# Shaping a nanobody against a bacterial histidine triad protein

The starting design is a 121-residue nanobody whose three binding loops, CDR1 to CDR3, sit against a loop and a helix of a bacterial histidine triad nucleotide-binding protein. All structures and binding changes here are computed, not measured.

Target sequence: MADCLFCRMIDKELNASVVYEDKYVFAINDINPQAPVHVLIMPKQHISSLDDATEQNLELLGHIQLRAREIARQLGLEGHFRLTTNCGEKAGQRVFHLHYHLLGGDLLDVGVGQGVK

Starting design: QVQLVETGGGLVQPGGSLRLSCTASGFYFTSYDMNWVRQAPGKGLEWLSSISAFIGRTTYADSVKGRFTISRDNAKNTLYLQMNSLQPDDTAVYFCAREDIYDSKGELDYWGQGTQVTVSS

Predicted structure:
């Protein structure tokens, strides 16, 4: 059993509010949303952070970002979303499985210091 | 348009080897899982092997594990199947097929025309 929270959700050992899933990508609603839409998008493969990605992950990273665009469209956010990732605890990363925050909605605050984890 | 073209089939004696190639066009080959499937005379389709997009992980059917090796050359848009220790019951038409990775069901959505492999003494 992996100690990673997101790996356990991907493996169906823990419940999650799944928004999108394909062979390589998993996306869930954040349980503490910071915007009207707050979705976490991640590879199913465990990569601890963006700093741990290698050149072998080039196409996977591109696939994730294109899936983020498609998820945004499905959620009514075409042209109006923010996609971010934190790398490392000092940059706000709390779960060490690479993930992106998809944020959007009419009340989106795009200022510096938005409290995503 | 998506195209898959297999080559490299032929007649080989038992114990022999062949290398099949599948050249892909009309799509971004690097981003798709690719598969080999065969059909023996008078029989159904048998999945043999797959190689994943992105990380290149390989899987094999028990019937060919240890004898067959799947590989890909993304720069040449080409899928390969190295077949060793061939036996008469490996006689079949061999197909390469593309996997739809955009749902979790993993259906094979495009197929080549196939190449004949005949193992006979």
């Amino acid at each position: 059993m992996a100690d990673c929270l997101f790996c356990r959700m991907i493996d169906k050992e823990l419940n999650a509010s799944v928004v999108y899933e394909d062979k390589y990508v998993f996306a869930i609603n954040d349980i503490n949303p910071q915007a009207p839409v707050h979705v976490l998008i991640m590879p199913k493969q465990h990569i601890s952070s963006l700093d741990d990605a290698t050149e072998q992950n080039l196409e996977l990273l591109g696939h994730i970002q294109l899936r983020a665009r498609e998820i945004a469209r499905q959620l009514g956010l075409e042209g109006h979303f923010r996609l971010t990732t934190n790398c490392g605890e000092k940059a706000g990363q709390r779960v060490f499985h690479l993930h992106y925050h998809l944020l959007g909605g009419d009340l989106l605050d795009v200022g510096v210091g938005q409290g995503v984890k | 348009q998506v195209q898959l073209v297999e080559t490299g089939g032929g007649l080989v004696q038992p114990g022999g080897s062949l290398r099949l190639s599948c050249t892909a066009s009309g799509f971004y080959f690097t981003s798709y899982d690719m598969n080999w499937v065969r059909q023996a005379p008078g029989k159904g389709l048998e999945w043999l092997s797959s190689i994943s997009a992105f990380i290149g992980r390989t899987t094999y059917a028990d019937s060919v594990k240890g004898r067959f090796t799947i590989s890909r050359d993304n720069a040449k848009n080409t899928l390969y199947l190295q077949m060793n220790s061939l036996q008469p019951d490996d006689t079949a038409v061999y197909f390469c097929a593309r996997e739809d990775i955009y749902d979790s069901k993993g259906e094979l959505d495009y197929w080549g025309q196939g190449t004949q492999v005949t193992v006979s003494s």

Residues are numbered sequentially along each chain, not by an antibody scheme. The binder's Asp33, Ala53, Glu99 and Ile101 gather around Lys23 and Tyr24 in the target loop. Binder Phe54 spans that loop and the helix, which binder Thr30 and Tyr102 also touch. Each mutant is compared with the working design, the best so far.

## 1. Y102H

In CDR3, Tyr102 rests against target His63 and Arg67. With histidine there, predicted binding is reduced. The mutant has no reliable pose, but the smaller, more polar ring may cover the helix less well.

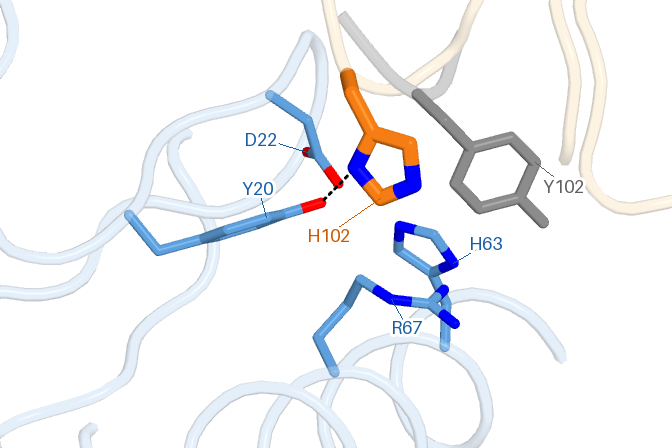
Y102H near target His63 and Arg67, with the old side chain gray, the new one orange and target residues blue. Throughout, dashed lines are the polar contacts of just the one model drawn; the text goes by what most predictions agree on, which may be fewer bonds.

## 2. F54V

Phe54 in CDR2 contacts target Tyr24, Glu59, Leu60 and His63. The valine mutant ranks better and becomes the working design.

Val54 keeps only Tyr24 and Leu60, and other contacts shift. Binder Ser52 gains a hydrogen bond to target Tyr24, binder Ile55 settles against that ring, and binder Glu99 packs against target Lys23. The binder's Thr30 and Ala53 lose their contacts. A smaller side chain probably lets CDR2 seat more comfortably.

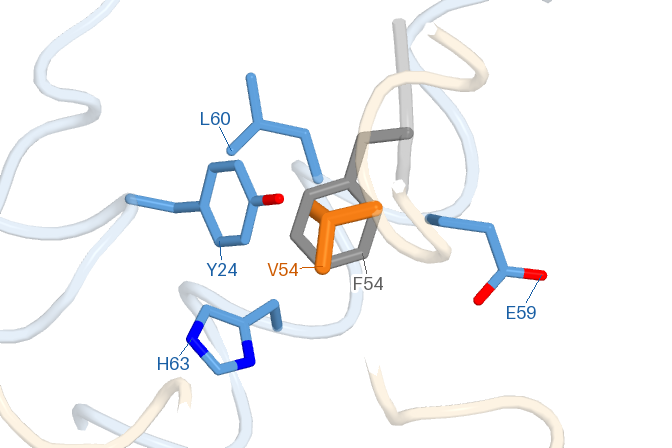
F54V with target Tyr24, Glu59, Leu60 and His63.

## 3. I101R

Ile101 in CDR3 lies against target Lys23 and Tyr24, and its backbone hydrogen-bonds to that of Lys23. Arginine is predicted to be very harmful. No dependable pose emerges, though a long, positive side chain plausibly fits poorly beside a lysine.

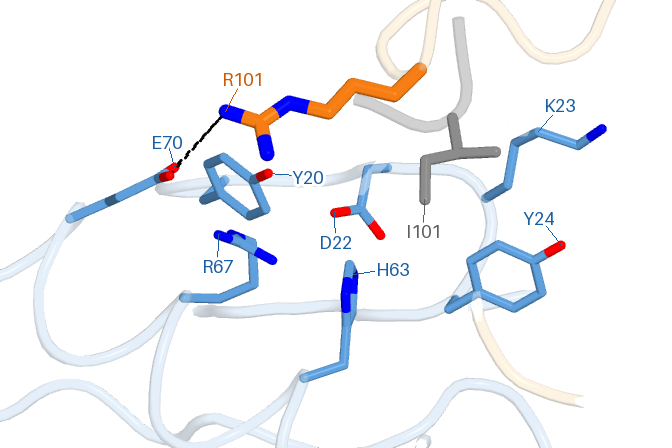
I101R with target residues including Lys23, Tyr24, His63 and Arg67.

## 4. I101T

Threonine replaces the same isoleucine, beside target Lys23 and Tyr24. This mutant ranks worse, and its placement is uncertain. Threonine branches at the beta carbon as isoleucine does, which may soften the loss relative to arginine, but it offers less nonpolar surface than isoleucine.

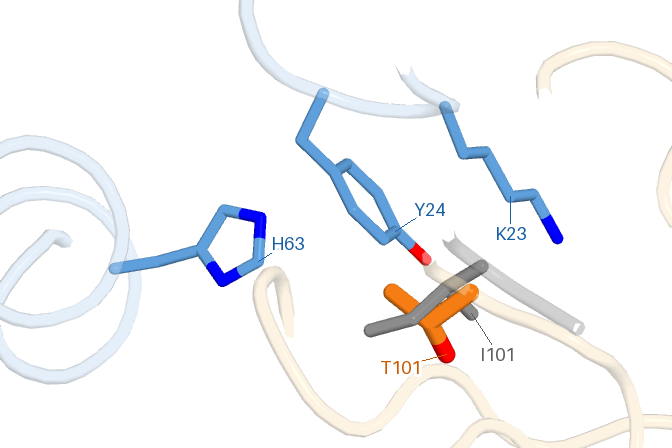
I101T with target Lys23, Tyr24 and His63.

## 5. V54W

Binder Val54, which touches target Tyr24 and Leu60, becomes tryptophan. Predicted binding is greatly reduced. The new contacts cannot be assigned with confidence, but the order of valine, phenylalanine and tryptophan suggests that room is limited.

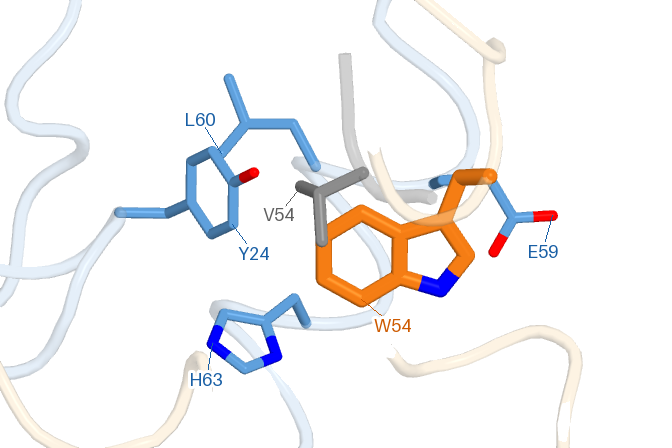
V54W laid onto the working design's pose, with target Tyr24, Glu59, Leu60 and His63.

## 6. D103L

Asp103 in CDR3 only grazes target Asp22 and Lys23. Swapping it for leucine leaves predicted binding essentially unchanged, so aspartate stays. Leu103 forms a backbone-to-backbone hydrogen bond with Lys23, but the side chain itself appears to matter little.

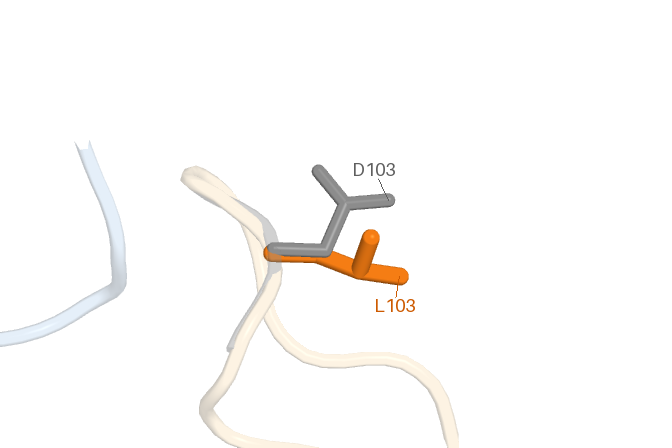
D103L, with no target residue close enough to be drawn.

## 7. I55D

Ile55 in CDR2 leans on target Tyr24. Aspartate is predicted to be harmless but no help, and isoleucine is retained. Asp55 gives up Tyr24 and just brushes target Gln56, suggesting an edge position where a charge can stay in water.

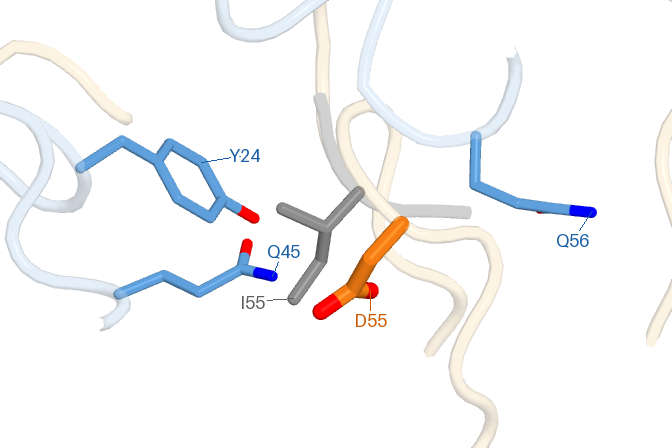
I55D with target Tyr24, Gln45 and Gln56.

## 8. E99F

Glu99 in CDR3 packs against target Lys23 and forms a salt bridge with it. The phenylalanine mutant ranks far worse and yields no trustworthy pose. Losing the charge pair is a likely cause, and the ring's bulk may add to the cost.

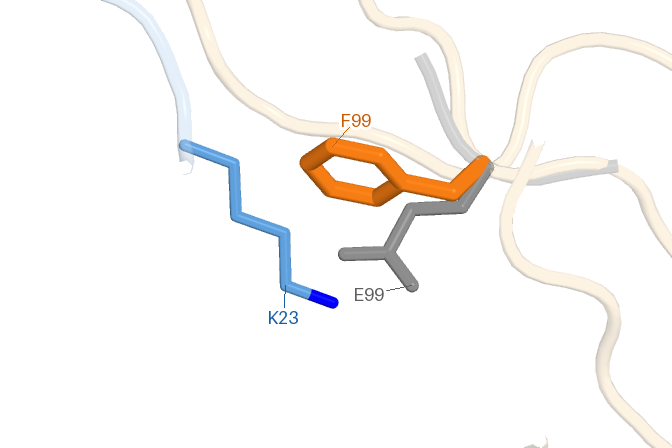
E99F laid onto the working design's pose, with target Lys23.

## 9. I101E

This swap puts glutamate where binder Ile101 meets target Lys23 and Tyr24. Predicted binding is sharply reduced, and the pose is unresolved. Although an acid beside a lysine looks attractive, both charges now fare badly here. The position probably needs nonpolar contact with the lysine's carbon chain and the tyrosine ring.

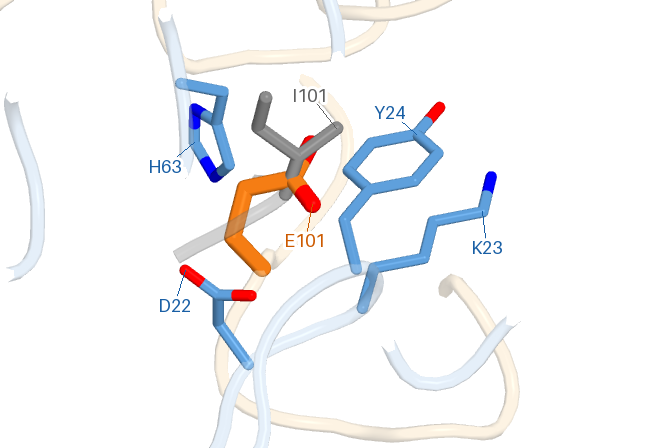
I101E with target Asp22, Lys23, Tyr24 and His63.

## 10. D33Y

Asp33 in CDR1 makes a salt bridge to target Lys23, and both touches and hydrogen-bonds to target Tyr24. Tyrosine in its place ranks far worse. There is no reliable structure to inspect, but a large neutral ring cannot keep the salt bridge and may crowd the target loop.

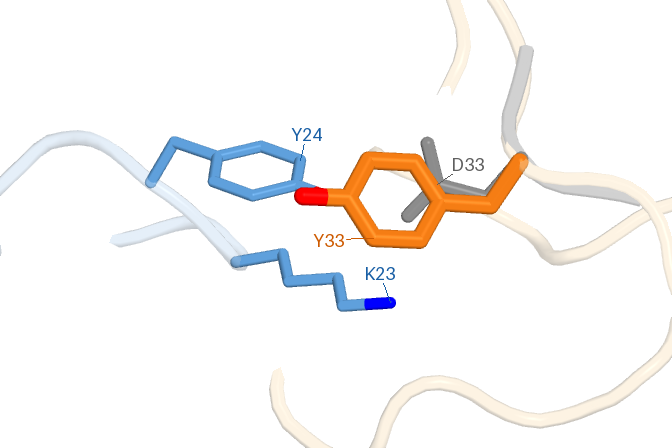
D33Y laid onto the working design's pose, with target Lys23 and Tyr24.

## 11. G56P

Gly56 in CDR2 has no consistent contact with the target. With proline, predicted binding is greatly improved, and the swap joins the working design.

Pro56 itself only skims target Gln56, but its neighbours engage the helix. Binder Val54 gains contact with target His63 and a backbone-to-backbone hydrogen bond with target Leu60, which binder Ile55 now also touches. Glycine is flexible and proline restricts the backbone, so the swap probably holds CDR2 in a shape that suits this surface.

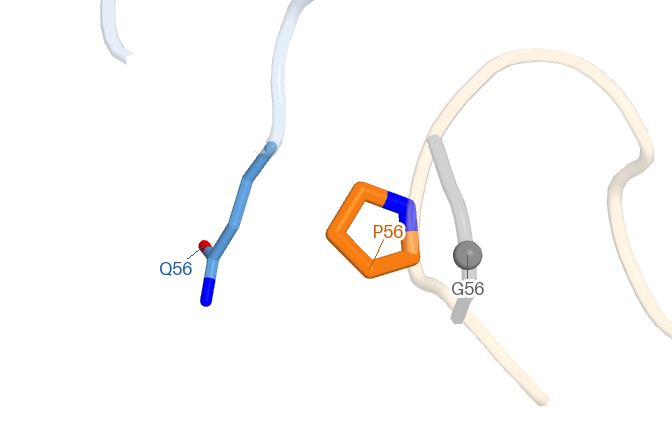
G56P with target Gln56.

## 12. I101L

Binder Ile101, still against target Lys23 and Tyr24, becomes its isomer leucine. The swap is predicted to be very harmful, and no clear pose results. Since size and hydrophobicity hardly change, shape is the likely issue. That fits threonine, also beta-branched, being the least damaging replacement tried.

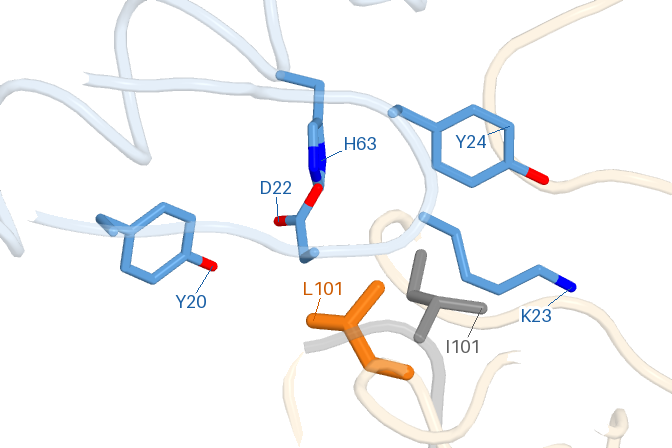
I101L with target residues including Lys23, Tyr24 and His63.

## 13. V54F

With Pro56 in place, binder Val54 contacts target Tyr24, Leu60 and His63 and hydrogen-bonds to the Leu60 backbone. Returning to phenylalanine ranks worse.

Binder Phe54 and Thr30 regain target Glu59, but the backbone hydrogen bond disappears and binder Ile55 loses Leu60. The ring seems to prop CDR2 away from its preferred seat, so touching more residues need not mean a better fit.

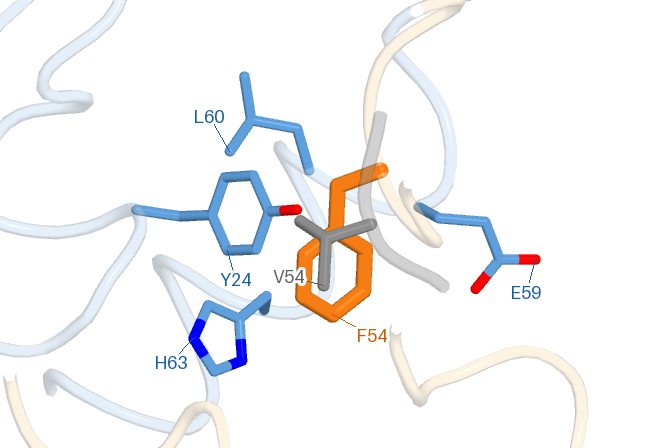
V54F with target Tyr24, Glu59, Leu60 and His63.

## 14. S52E

Ser52 in CDR2 hydrogen-bonds to target Tyr24. With glutamate, predicted binding is reduced.

Glu52 keeps that bond and adds a salt bridge to target Lys23, while binder Arg57 no longer sits close to that like charge. Binder Ile55 trades target Leu60 for Gln45. These contacts do not readily explain the loss. Perhaps a third acid around Lys23, alongside binder Asp33 and Glu99, costs more in repulsion and lost hydration than it returns.

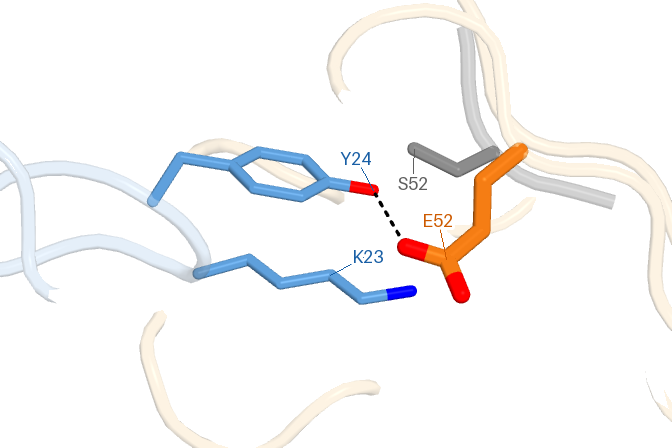
S52E with target Lys23 and Tyr24.

## 15. G106N

Gly106 in CDR3 makes no lasting target contact. Asparagine is predicted to be helpful and is carried forward. Asn106 lies against target Lys23, probably enclosing the lysine more fully without adding charge.

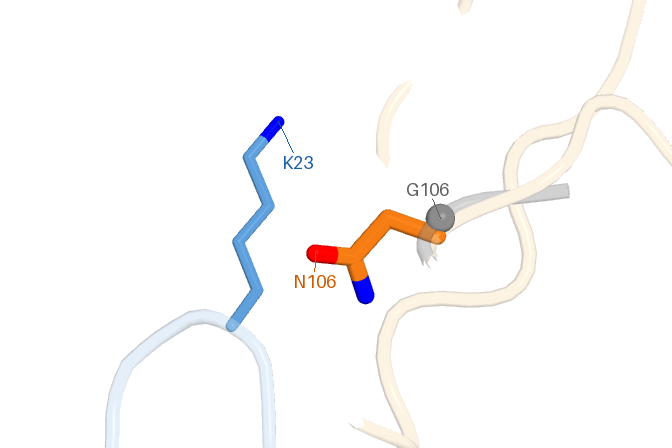
G106N with target Lys23.

## 16. S52D

Aspartate replaces binder Ser52, the hydrogen-bond partner of target Tyr24. The mutant ranks far worse, so serine stays. Asp52 keeps the bond, packs against Tyr24 and forms a salt bridge with target Lys23, none of which explains the drop. With both acids disfavored, the charge itself is the likely problem.

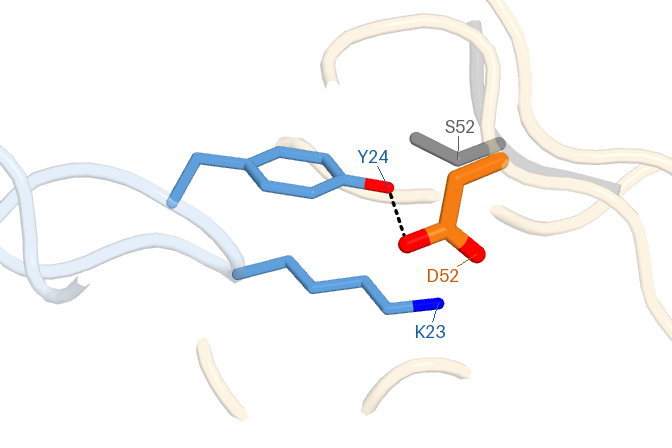
S52D with target Lys23 and Tyr24.

## What this target wants from a binder

The best design is mutant 15, which carries F54V, G56P and G106N. It ranks far better than the start, and its interface is predicted with confidence.

Final design: QVQLVETGGGLVQPGGSLRLSCTASGFYFTSYDMNWVRQAPGKGLEWLSSISAVIPRTTYADSVKGRFTISRDNAKNTLYLQMNSLQPDDTAVYFCAREDIYDSKNELDYWGQGTQVTVSS

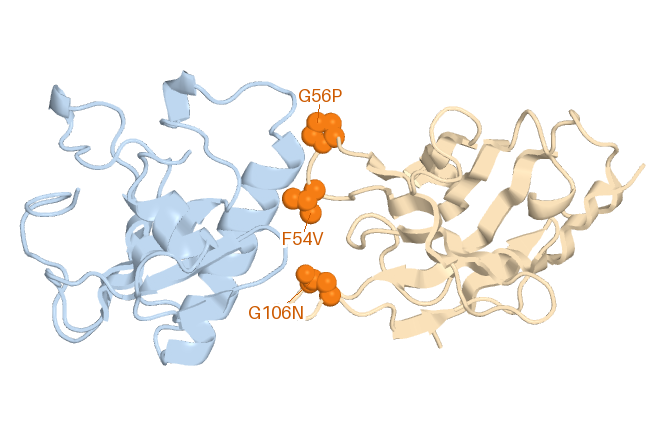
The final complex, with the target pale blue, the binder pale orange and side chains that differ from the start as orange spheres.

The predictions favor a binder that surrounds target Lys23 and Tyr24. On the binder, that means acids at 33 and 99, isoleucine at 101, a small neutral serine at 52 and asparagine at 106. Toward the target helix, they favor a compact valine at binder position 54, supported by proline at 56, and tyrosine at 102 against target His63 and Arg67. Binder positions 55 and 103 each tolerate the one swap tried.

The predictions argue against large rings at 33, 54 and 99, an acid at 52, histidine at 102, and changes of charge, polarity or branching at 101. Side-chain fit and loop shape appear to count for more here than an extra salt bridge.